Client: A tyrosine sits near the start of a target strand, flanked by a charged loop and a hydrophobic patch. That is my site on a GCN5-related N-acetyltransferase from Bacillota.

The target: MITRPVIRHDMTVVPPHKTRDDKYYIGFFDGDKLIAMLDLITKYPDEITAWVGLFMVDSQYQGKGIGTEIFSDIMSALKKSGFKQIELAYAKGNKQSEHFWEKNGFFKTGNEAEEPGYTAIVMGRLL

My starting minibinder, 65 residues long: MRIEIYVPNLRAKELLEQVKKFIKSIVQAFLENNGFEVELDEDDDDDIEYYYDEEEGSLTVSYYV

This is the structural model for those sequences.
């Protein structure tokens, strides 16, 4: 998963001025099997933006394009809900994460955050 | 396939209708991307199940595609 290190630190923590009221976990299941999961924080860092805290695809489904398809469906739903932008962060040096997000139209915003043990690089795109 | 939204917050009961609308938007996008010309009715909840966990203060909404 391309944003795991940043997401691992942020799974249960909300940003300043946000509460758990804006946090959603979205699971995609085939029967009882969780095939993908998304951790979403709405209206962060601003009112028109949604933040992806975690996006994971089951290893048996990786490399089949299912992650791109699921994420595209999520972006479409966010756009219909009135969001204009989507943002996330990945760990500096994680080339797999960087490549995945660039392939999905994300670009580096220029913002970085220092975390314990790594630097988080922020990416975003218009919806 | 089943899509499930878990809402771990104190306002879970207040968010039910908002979450239903969002999950339907995801399903609508999935259907369109797979070549189906179907528009989901916002008032039709036949494929939705939901559950409030009163101890946890959370809401789970599931859509069966």
């Amino acid at each position: 998963m391309i944003t795991r290190p940043v997401i691992r630190h942020d799974m249960t923590v909300v940003p300043p001025h946000k509460t758990r009221d804006d946090k959603y976990y979205i699971g995609f299941f085939d029967g009882d099997k969780l095939i993908a999961m998304l951790d979403l924080i709405t209206k962060y860092p601003d009112e028109i933006t949604a933040w992806v805290g975690l996006f994971m695809v089951d290893s048996q489904y990786q490399g089949k394009g299912i992650g791109t398809e699921i994420f595209s469906d999520i972006m479409s739903a966010l756009k219909k809900s009135g969001f204009k932008q989507i943002e996330l962060a990945y760990a500096k040096g994680n080339k797999q994460s960087e490549h995945f997000w660039e392939k999905n139209g994300f670009f580096k915003t220029g913002n970085e955050a220092e975390e314990p043990g790594y630097t988080a690089i922020v990416m975003g795109r218009l919806l | 396939m089943r899509i499930e939204i878990y809402v771990p917050n104190l306002r879970a009961k207040e968010l039910l209708e908002q979450v239903k609308k969002f999950i339907k938007s995801i399903v609508q996008a999935f259907l369109e991307n797979n070549g189906f010309e179907v528009e989901l009715d916002e008032d039709d909840d036949d494929d939705i199940e939901y559950y409030y966990d009163e101890e946890e203060g959370s809401l789970t909404v599931s859509y069966y595609v």

Consultant: Every structure and binding outcome here is computed, not measured. In this first working design, the binder's opening strand pairs with target Y25 to F29, while its helix rests against the target helix bearing D73 and A77.

Client: Does I3M with F22L gain or lose predicted affinity?

Consultant: It loses heavily, with no reliable pose. Binder I3 lies on target F28, and binder F22 fills the patch of target I26, L40, A77 and L78. Leucine may underfill it, but either edit could be responsible.

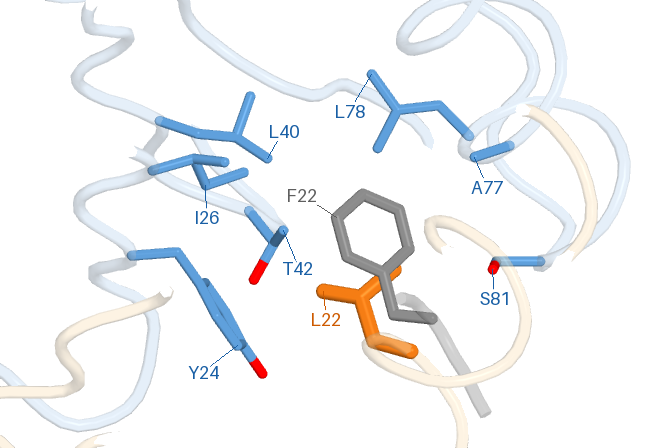
F22L near target I26, L40, A77 and L78, with the old side chain gray, the new orange and target residues blue. Here and below, any dashes link polar atoms that lie close in one sampled model; the discussion ignores those that don't recur across predictions.

Client: Is E4A expected to bind more strongly than the working design?

Consultant: No, far more weakly, and its placement is uncertain. Binder E4 pairs its backbone with target G27 and leans on target F29. Alanine can still pair, so lost side-chain packing is the likelier cause.

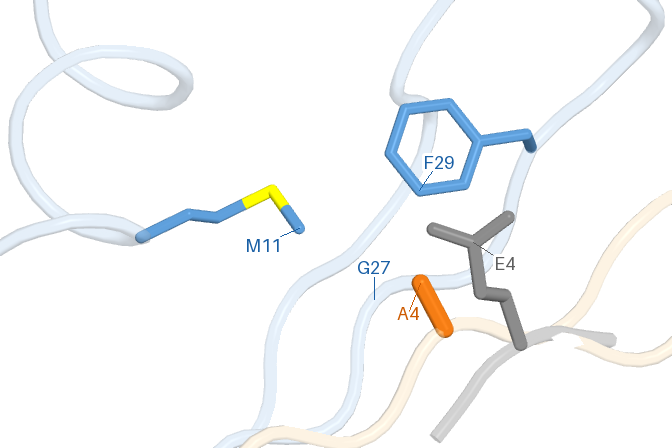
E4A beside target M11, G27 and F29.

Client: Assess S25D with E32F.

Consultant: Likely to lose much affinity. On the binder helix, D25 keeps serine's contact with target A77 and adds a salt bridge to target K80. Neither E32 nor F32 steadily touches the target. Elsewhere, binder P8 and N9 lose hydrogen bonds to target R20.

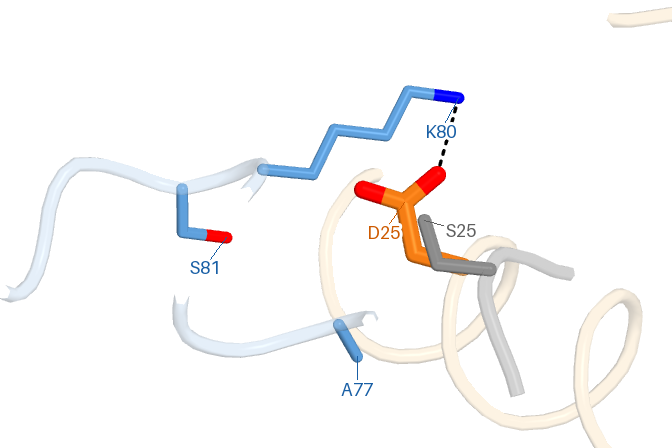
S25D beside target A77, K80 and S81.

Client: Is R2L with Q18M an upgrade?

Consultant: No, a steep predicted downgrade, without a dependable pose. Binder R2 pairs with and lies against target F29, and hydrogen-bonds to the backbone of target G31, which leucine's side chain cannot do. Binder Q18 only grazes target Y24, though its share of the loss is unknown.

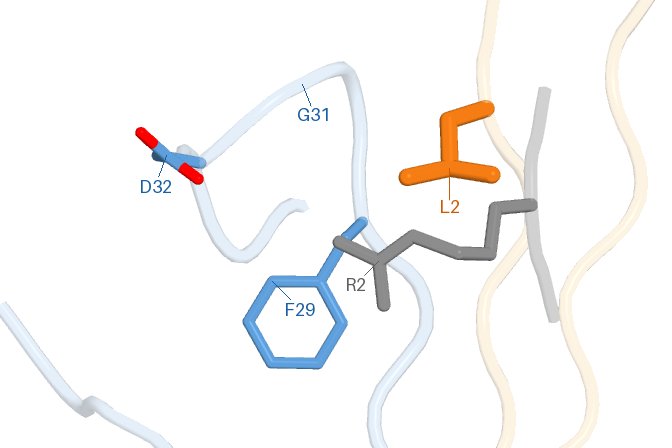
R2L beside target F29, G31 and D32.

Client: Good or bad for binding: M1L with P8L?

Consultant: Very bad, the prediction says, and no clear pose emerges. Binder M1 merely brushes target F29, whereas binder P8 rests on target Y25 and bonds through its backbone to target R20. That makes P8L my suspect, unconfirmed.

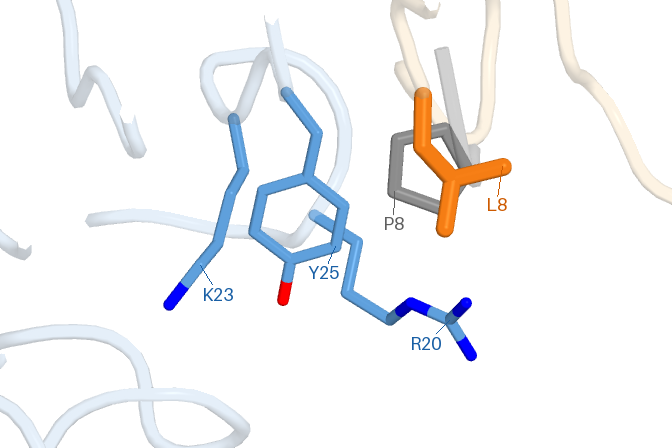
P8L, overlaid on the earlier pose, near target R20, K23 and Y25.

Client: Does I3A with F30Y gain or lose?

Consultant: It loses much predicted affinity and any convincing placement. Alanine removes most of the side chain binder I3 sets against target F28. Binder F30 hardly meets target D73, but I cannot separate the edits.

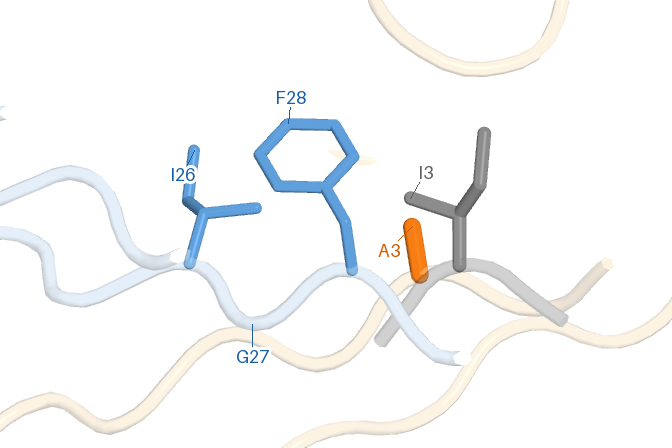
I3A beside target I26, G27 and F28.

Client: Is E4Q a stronger binder?

Consultant: No, about equivalent in the model. Glutamine preserves both the pairing with target G27 and the packing on target F29. Taken with E4A, this suggests length matters more than charge here. The working design keeps E4.

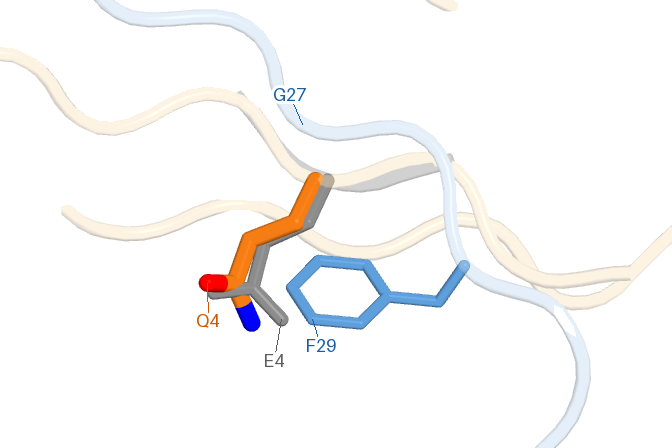
E4Q beside target G27 and F29.

Client: Assess Q18P with F30Y.

Consultant: A large loss is likely. Binder P18 gives up a faint contact with target Y24, and proline may distort the helix. Binder Y30, like phenylalanine, just skims target D73. Other helix residues settle onto target Y24, while binder P8 and N9 lose their bonds to target R20.

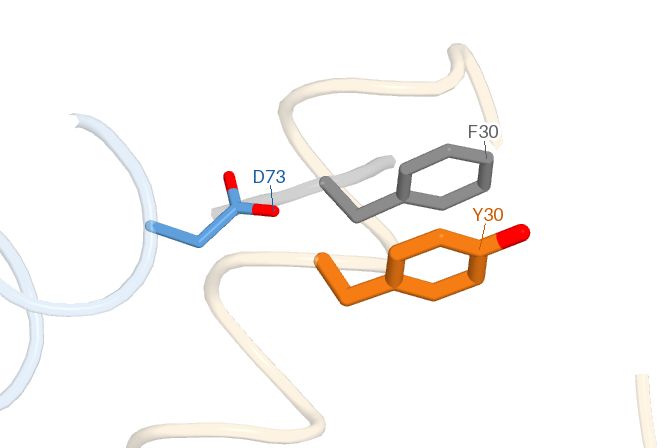
F30Y beside target D73.

Client: Is R2W with F22I an upgrade?

Consultant: No, a severe predicted downgrade with no trustworthy pose. Tryptophan may not reproduce arginine's bond to target G31, and branched isoleucine may fit poorly where phenylalanine meets target L40 and L78. Either could explain it.

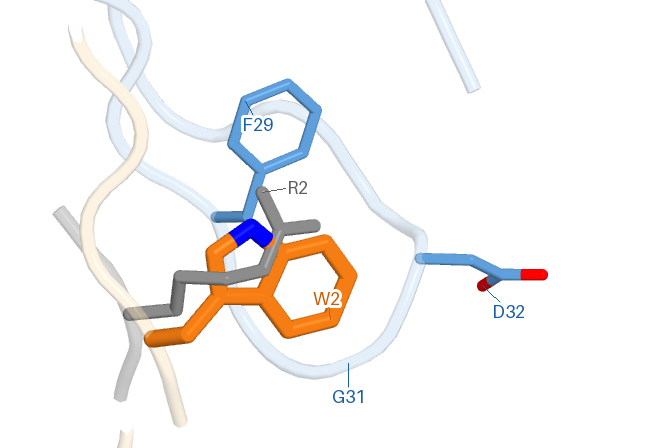
R2W beside target F29, G31 and D32.

Client: Good or bad: Q18I with S25R?

Consultant: Predicted to be very bad. Binder I18 has no steady contact with target Y24. Binder R25 leaves target A77 for K80 and S81, perhaps uncomfortably close to lysine's positive charge. The binder's hydrogen bonds to target R20 vanish again.

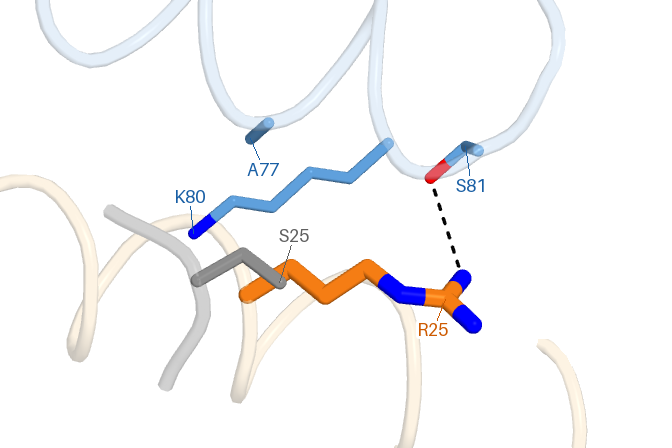
S25R beside target A77, K80 and S81.

Client: Does Y6P gain or lose?

Consultant: It loses badly in the prediction, leaving the pose unresolved. Binder Y6 packs against target Y25 and pairs with its backbone. Proline lacks both the aromatic ring and the backbone NH, so it probably disrupts the shared sheet.

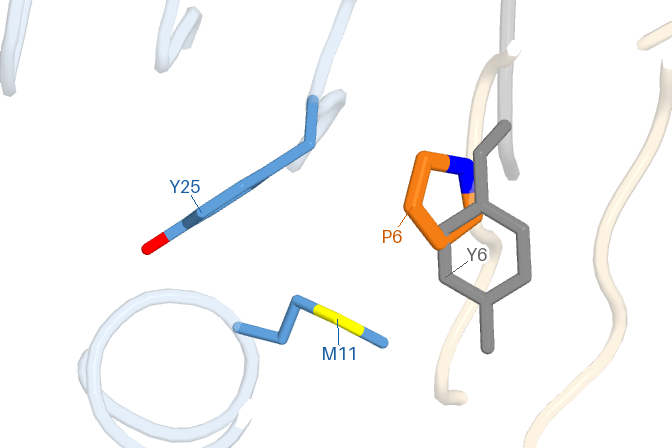
Y6P beside target M11 and Y25.

Client: Is P8E stronger?

Consultant: No, it is modelled as far weaker, with no secure placement. Proline's contacts are with target Y25 and R20. Although target R20 and K23 offer positive charge, a long, flexible glutamate apparently fits this end of the strand poorly.

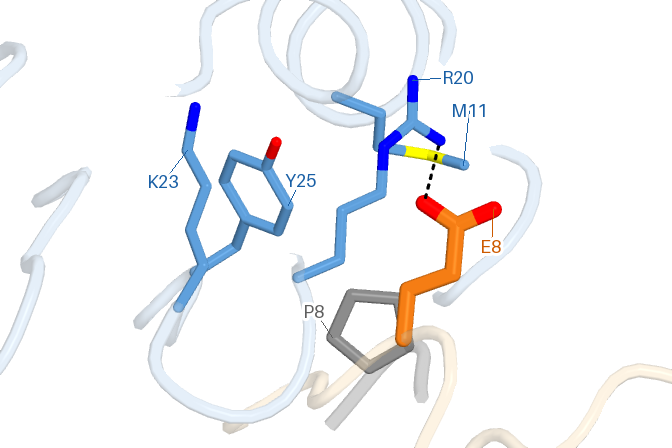
P8E near target M11, R20, K23 and Y25.

Client: Assess N33Q.

Consultant: Likely to lose a great deal, and the pose becomes doubtful. Binder N33 hydrogen-bonds to target D73 from the helix. One extra carbon may misplace the neutral amide, though that hardly explains so large a drop.

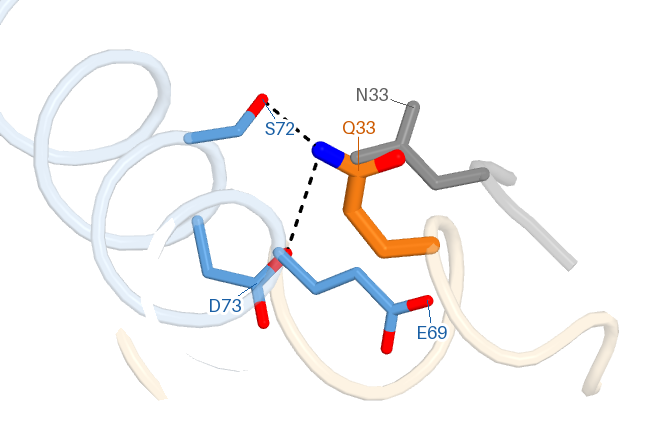
N33Q beside target E69, S72 and D73.

Client: Is Y6R with R11K an upgrade?

Consultant: No, a major predicted downgrade, lacking a credible pose. Y6R removes the ring lying on target Y25. R11K, in the binder's loop, keeps the charge but may weaken the salt bridge to target D21. Their effects are entangled.

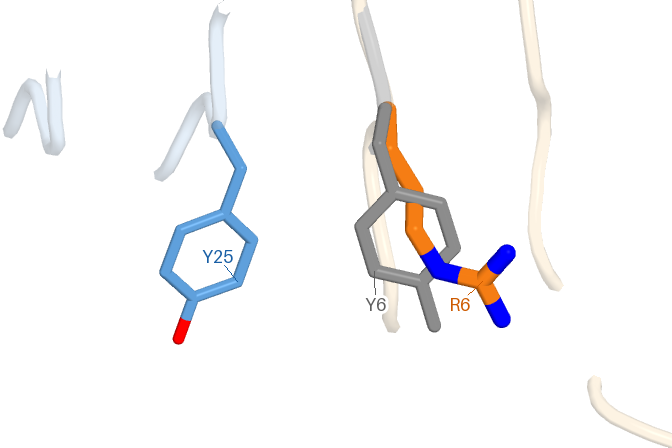
Y6R beside target Y25.

Client: Good or bad: S25D alone?

Consultant: Neither, by prediction, so S25 stays. Aspartate retains the contact with target A77 and also touches target K80. The earlier paired loss therefore points to E32F or the combination, although position 32 showed no steady contact then.

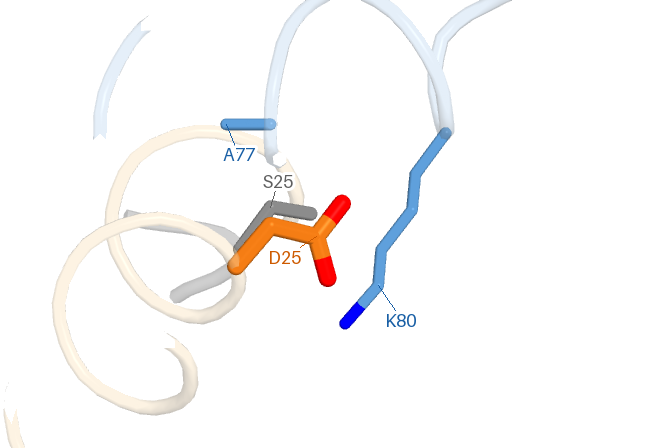
S25D beside target A77 and K80.

Client: Does N9S gain or lose?

Consultant: It gains predicted affinity and enters the working design. At the strand's end, binder N9 bonds to the backbones of target R20 and D21, while S9 bonds to and touches only D21. The smaller residue may let its neighbours settle: binder P8 now packs against target R20 and K23, and binder L15 against target D21.

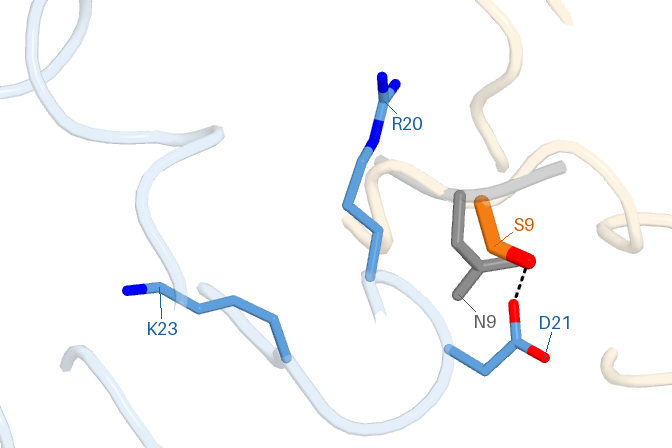
N9S beside target R20, D21 and K23.

Client: Is P8V with N33R stronger than that working design?

Consultant: Yes, predicted stronger, and both edits carry forward. Binder V8 trades proline's contacts with target R20 and K23 for packing on target T12. Binder R33 replaces one hydrogen bond to target D73 with salt bridges to both E69 and D73. Arginine's reach and charge plausibly suit that acidic pair, but neither edit is tested alone.

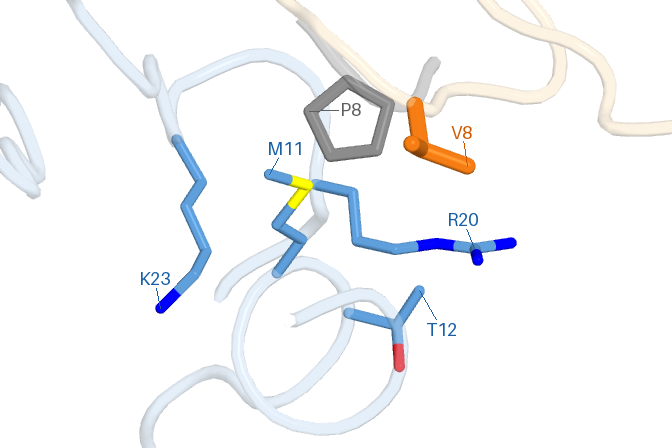
P8V near target M11, T12, R20 and K23.

Client: Assess L15K.

Consultant: Likely to lose substantially. In the binder helix, K15 touches target D21 as leucine does and adds a salt bridge to target D22. However, binder R11 loses its bridge to D21, and binder S9 its packing there. The new charge seems to displace a more useful arrangement.

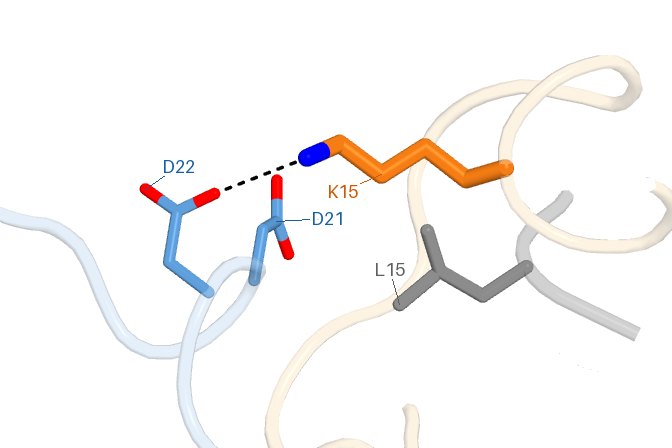
L15K beside target D21 and D22.

Client: Which design is best overall?

Consultant: The one carrying P8V, N9S and N33R. It is predicted to bind far better than the start, with a confidently modelled interface.

Its sequence: MRIEIYVVSLRAKELLEQVKKFIKSIVQAFLERNGFEVELDEDDDDDIEYYYDEEEGSLTVSYYV

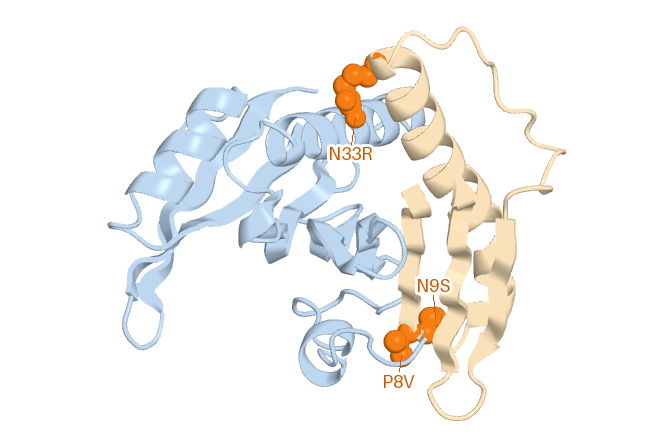
The final complex, with the target pale blue, the binder pale orange and changed side chains as orange spheres.

Client: What does this target want from a binder?

Consultant: The predictions favor an unbroken strand pairing binder positions 2, 4 and 6 with target F29, G27 and Y25. That means glutamate or glutamine at 4 and, on evidence mostly from paired edits, keeping R2, I3 and Y6. The binder helix offers F22 and I26 to the hydrophobic patch, with serine or aspartate at 25.

At the acidic ends, they favor small, polar S9 and positive R11 against target D21, L15 beside them, and R33 against target E69 and D73, together with V8. Binder E32 is worth keeping, as it bridges to target K80 in the final model.

They disfavor alanine at 4, proline at 6, glutamate at 8, lysine at 15 and glutamine at 33. An added salt bridge is no guarantee of better predicted binding, especially when existing contacts give way.